The target was a cupin from Minwuia, possibly one domain of the protein: MDRNAFEAGLARDGFDNAGVREMPPGCHNDAHAHDFEVRALVLEGHITVACADETRECGPGDVLTMAADREHTEDVGADGLKFIVGRKYG

The starting design was an 88-residue helical minibinder: MSLRERMILEIAEDLFEALGEQLRPYMSRRELRRFTLDIARALMSSGQRRRVRAVVRRYARMNPQISERELRRIVSEGAREVMKHYSV

The site took in target strand residues, including V20–M23, V38, L64, E74, F83 and R87, and loops bearing P24, D30, H34, F36 and H72. The binder initially laid helix 1 across target E22–P24, helix 3 near D30, and helix 4 against H34–F36, with its C-terminal V88 beside target L64 and F83. All structures and changes in binding were computed, and none was checked experimentally.

The first design, R4I/K84E, had lower predicted affinity than the start. Binder R4, in helix 1, had touched target P24 and hydrogen-bonded to the P25 backbone, while K84, in helix 4, had formed a salt bridge with target D35. The variant could not be placed reliably. Charge repulsion at D35 was plausible, but neither mutation was isolated.

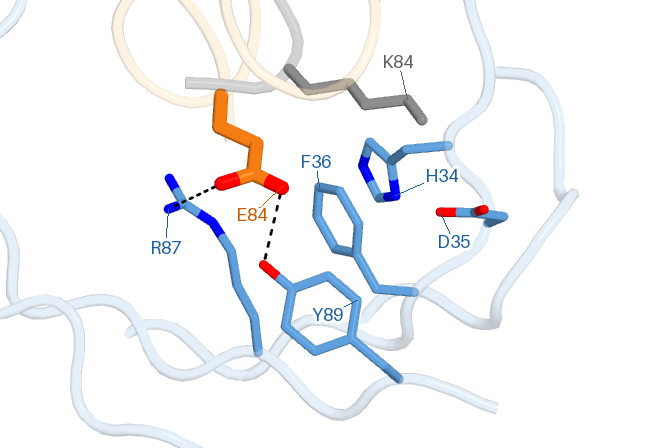
K84E near target H34, D35, F36 and R87, with the old side chain gray, the new one orange and target residues blue. Throughout, dashed lines are the polar contacts of just the one model drawn; some don't hold up in repeat predictions, and the text doesn't count them.

H85F, in helix 4, was predicted to bind more tightly and became the baseline. The histidine had only grazed target R21 and R87. Phenylalanine lay against target F36 and made a backbone hydrogen bond to R87, suggesting that a nonpolar ring suited this aromatic neighbor.

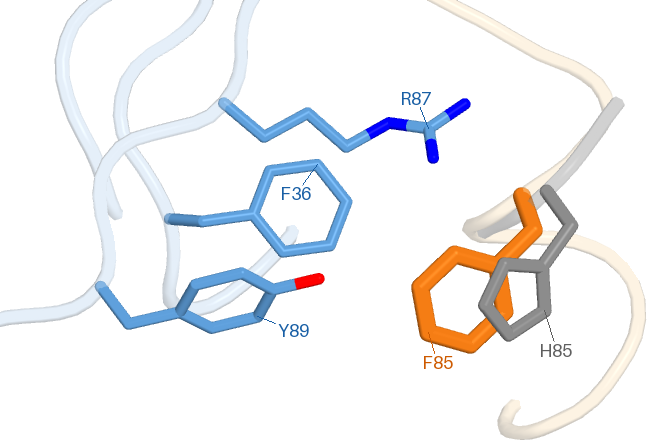
H85F with target F36, R87 and Y89.

With L3E/R4H, in helix 1, predicted affinity was much higher, and both mutations were carried forward. The pose shifted: E3 met target V20 instead of E22–P24, and H4 gave up P24 and P25 for a glancing contact with E22. Binder M7 moved from target P24 to R21 and E22, and binder E10 gained a salt bridge with R21. The new alignment probably mattered, though neither mutation could be credited alone.

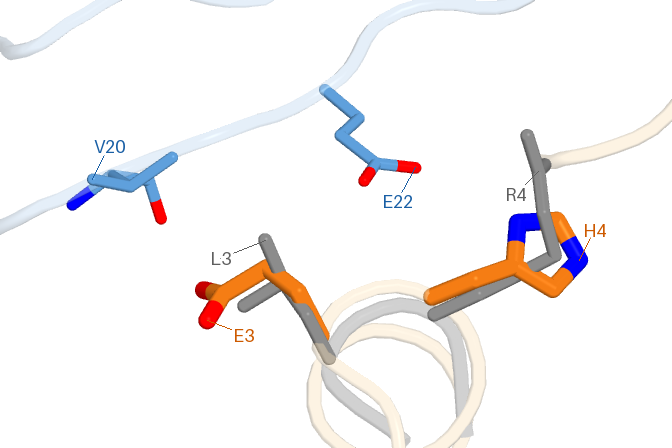
L3E/R4H with target V20 and E22, the old binder superposed on the new pose.

The calculation strongly disfavored Y86W, in helix 4. Tryptophan rested against target R21 as tyrosine had, but the binder lost E10's salt bridge to that arginine and V88's contact with target V38. The larger ring may have displaced its neighbors.

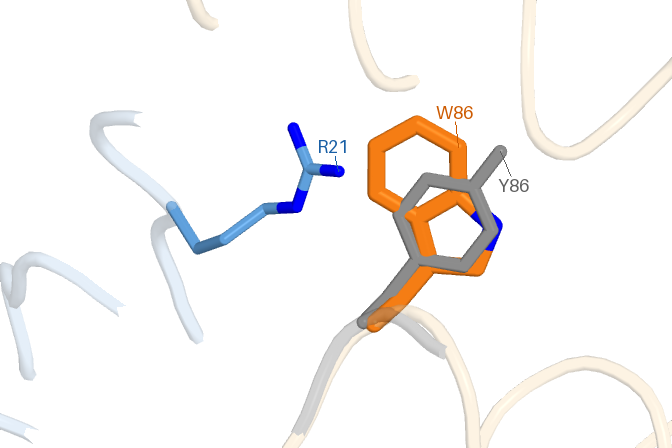
Y86W beside target R21.

Q65M/F85H was predicted to bind more weakly than the baseline. Binder loop position 65 had no consistent target contact as either residue. Histidine at 85 kept the F36 contact and backbone hydrogen bond but no longer packed against target R87. Given the earlier H85F result, the reversion was the likelier cause.

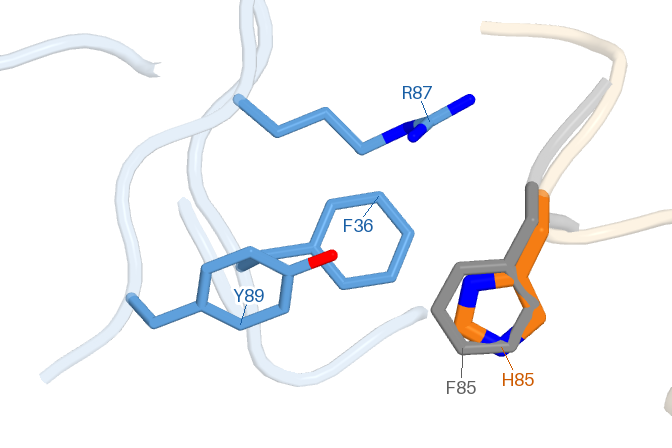
F85H with target F36, R87 and Y89.

S45M, in the loop after helix 2, gave much lower predicted affinity. Serine had merely brushed target P24, and the methionine variant had no dependable docking geometry. Crowding was possible, but so faint a contact did not explain the loss.

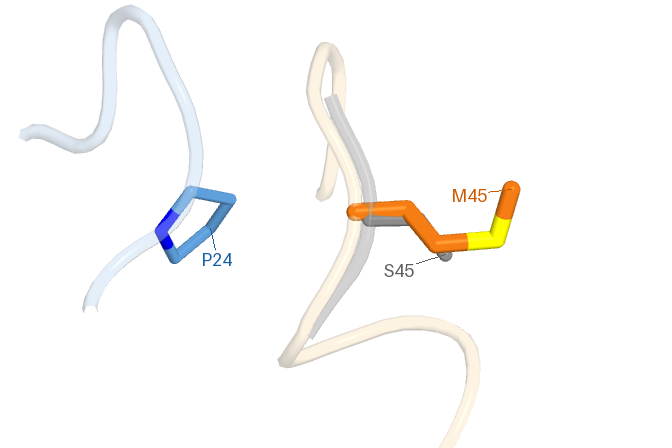
S45M near target P24, the variant overlaid on the earlier pose.

M7R/V88G was heavily disfavored by the calculation. Binder M7 had lain along target R21 and E22. The terminal V88 had nestled among target V38, L64, E74 and F83, its backbone hydrogen-bonded to H34, H72 and E74. No convincing complex emerged. Glycine removed the nonpolar side chain and arginine could have repelled R21, but their effects were inseparable.

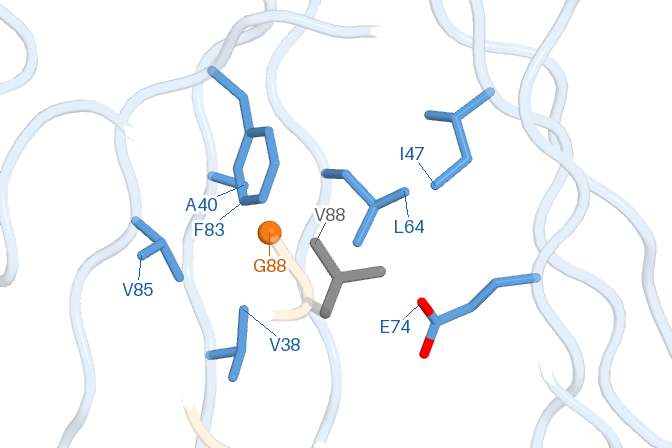
V88G among target V38, L64, E74 and F83, the variant overlaid on the earlier pose.

V88E on its own was predicted to bind far more weakly. The valine's contacts gave way to an uncertain placement, presumably because a carboxylate fitted poorly in a largely hydrophobic pocket that already held target E74.

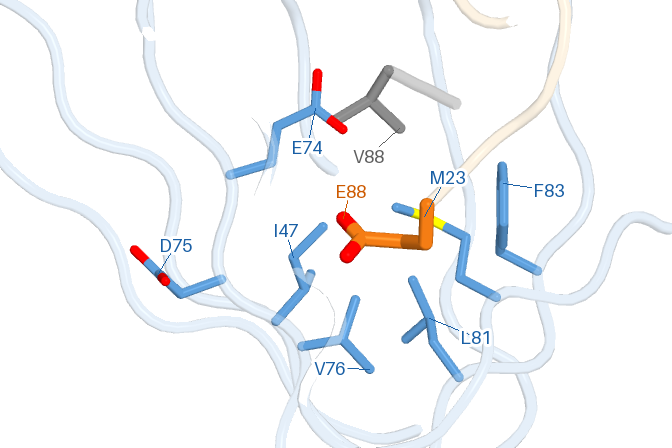
V88E near target M23, I47, E74 and F83, the variant overlaid on the earlier pose.

For E10I, in helix 1, predicted affinity was much lower. Isoleucine could not replace the glutamate's salt bridge to target R21, and the binder's position became ill-defined. That ion pair likely helped hold the helix along the strand.

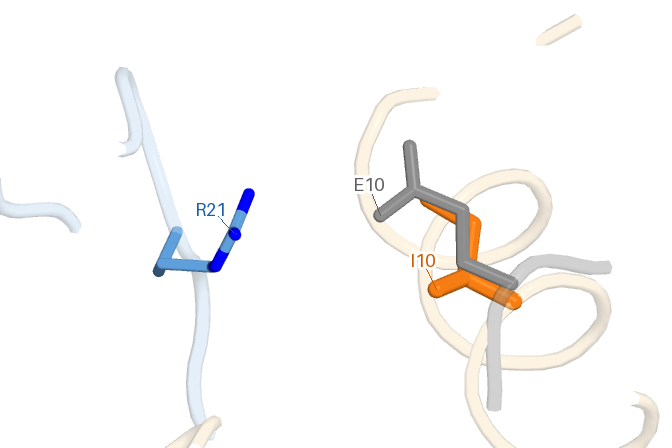
E10I beside target R21.

F85D was also strongly disfavored in the calculation. Phenylalanine had covered target F36 and R87, whereas aspartate yielded no trustworthy pose. Despite the nearby arginine, this position seemed to need a ring's broad surface more than a complementary charge.

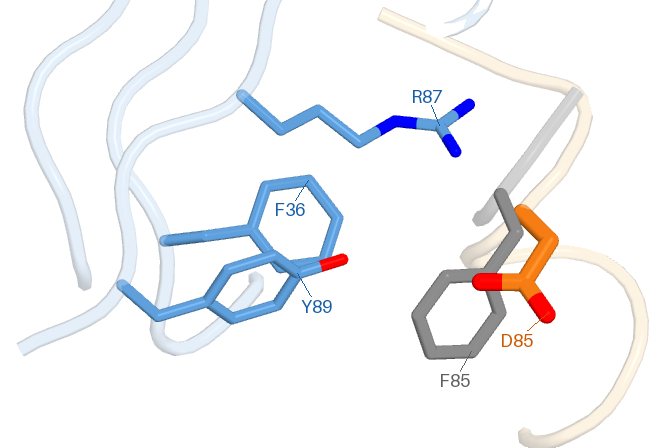
F85D with target F36, R87 and Y89.

S87P, in the binder's C-terminal tail, was predicted to bind much more weakly. Serine had sat against target M23, and with proline the complex could not be modelled with confidence. Proline's restricted backbone may have prevented the tail from seating V88.

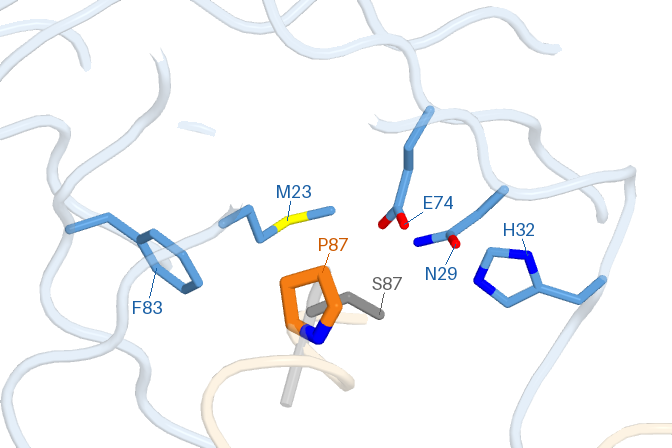
S87P among target M23, N29, H32, E74 and F83.

M7Q, in helix 1, gave much higher predicted affinity and became the baseline. Glutamine retained methionine's contact with target R21 and added a hydrogen bond to the E22 backbone, its amide apparently suiting the strand's exposed polar groups. Binder E3 gained a salt bridge with target K82, although it also approached the like-charged E22, and binder F85 gained a backbone hydrogen bond to R21.

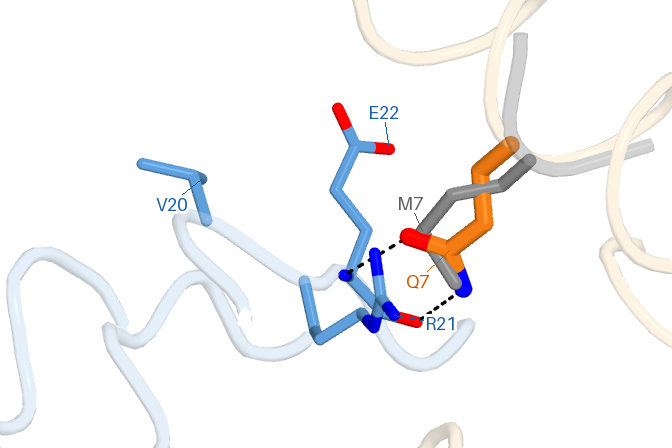
M7Q with target V20, R21 and E22.

Predicted affinity was far lower for S87N. Asparagine still touched target M23, but binder F85 lost its hydrogen bond to R21, and V88 lost both its V38 contact and its hydrogen bond to H72. Even a modestly larger residue appeared to unsettle the tail.

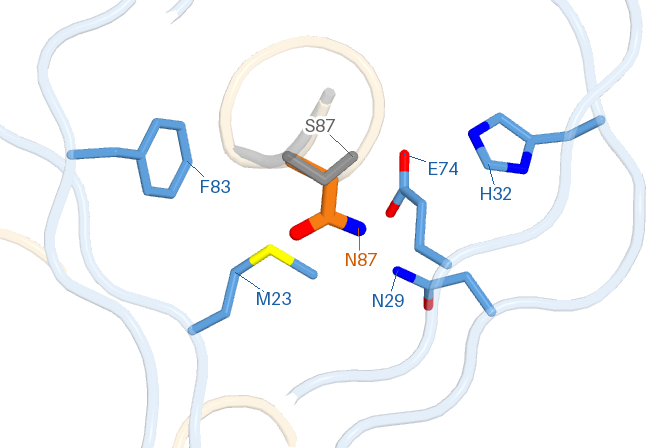
S87N among target M23, N29, H32, E74 and F83.

The calculation weighed heavily against F85W/V88A. Tryptophan kept target F36 and R87 and reached Y89, but lost the backbone bond to R21. Alanine preserved the backbone bonds to target H34 and E74 while losing the one to H72 and all of valine's packing. The salt bridge from binder E3 to target K82 also disappeared. An underfilled pocket was a reasonable explanation, though tryptophan may have contributed.

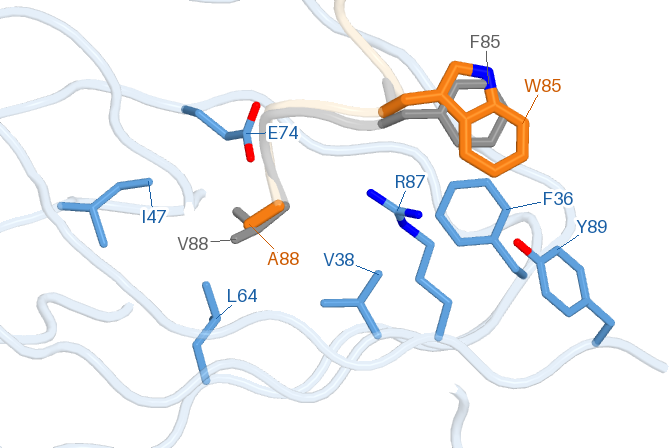
F85W/V88A with target F36, V38, L64, E74, R87 and Y89.

H4Y/Q48S was predicted to bind more weakly. In the baseline, binder H4 hydrogen-bonded to target E22, whereas tyrosine only leaned against it. In helix 3, Q48 had skimmed target P24 and C27–N29, and serine made no lasting contact. The lost hydrogen bond may have been responsible, but the mutations were not tested separately.

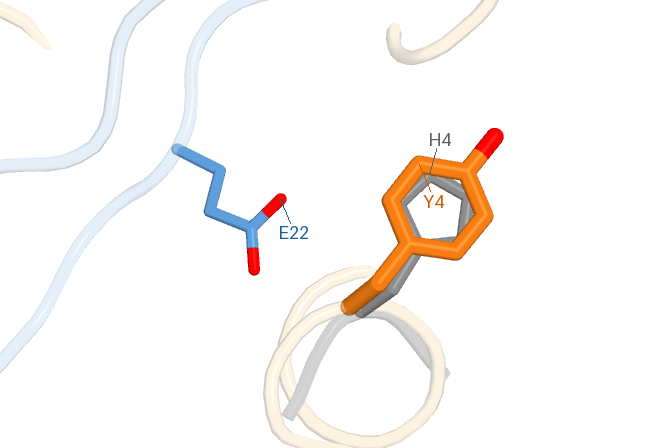
H4Y beside target E22.

Q7I/S87M had much lower predicted affinity. Isoleucine lacked the amide that had bonded to the target E22 backbone, and methionine put a long side chain where serine had met target M23. No reliable binding mode was found, and either change could have been at fault.

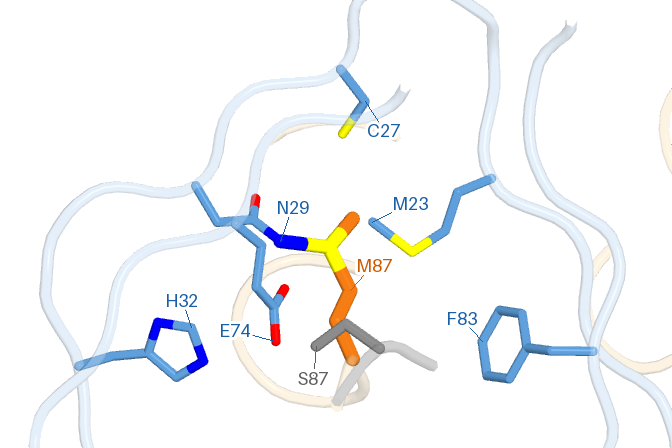
S87M among target M23, C27, N29, H32, E74 and F83.

The best design overall carried L3E/R4H/M7Q/H85F and was predicted to bind far more tightly than the start, with a confidently modelled interface: MSEHERQILEIAEDLFEALGEQLRPYMSRRELRRFTLDIARALMSSGQRRRVRAVVRRYARMNPQISERELRRIVSEGAREVMKFYSV

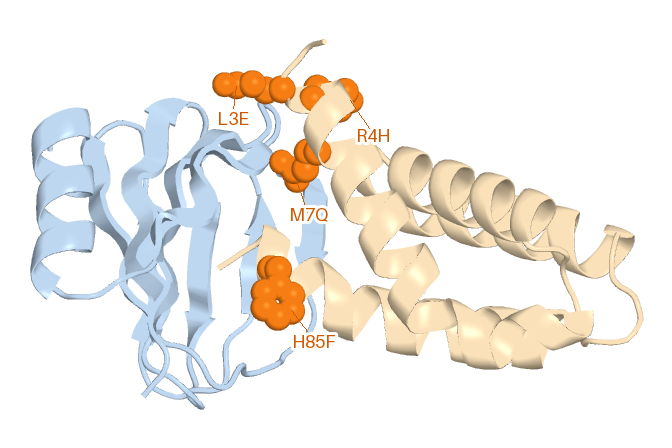
The final complex, target pale blue and binder pale orange, with side chains that differ from the start as orange spheres.

For this target, the predictions favored a polar helix face along the R21–E22 strand and a snugly fitted C-terminal tail. On binder helix 1, that meant an acid at 10 for target R21 and an amide at 7 for the E22 backbone. E3 paired with target K82 and H4 with E22, although these two were only introduced together. At the binder's other end, the calculations preferred phenylalanine at 85 against target F36 and R87, tyrosine at 86 against R21, and a small serine at 87 beside M23. Valine at 88 occupied the target's V38/L64/F83 pocket, with its backbone bonded to H34, H72 and E74.

The changes to avoid, on these predictions, were an acid at binder 85 or 88, loss of the charge at 10, extra bulk at 45, 86 or 87, and proline in place of S87. Shrinking V88 was also disfavored, though it was only tried alongside other mutations.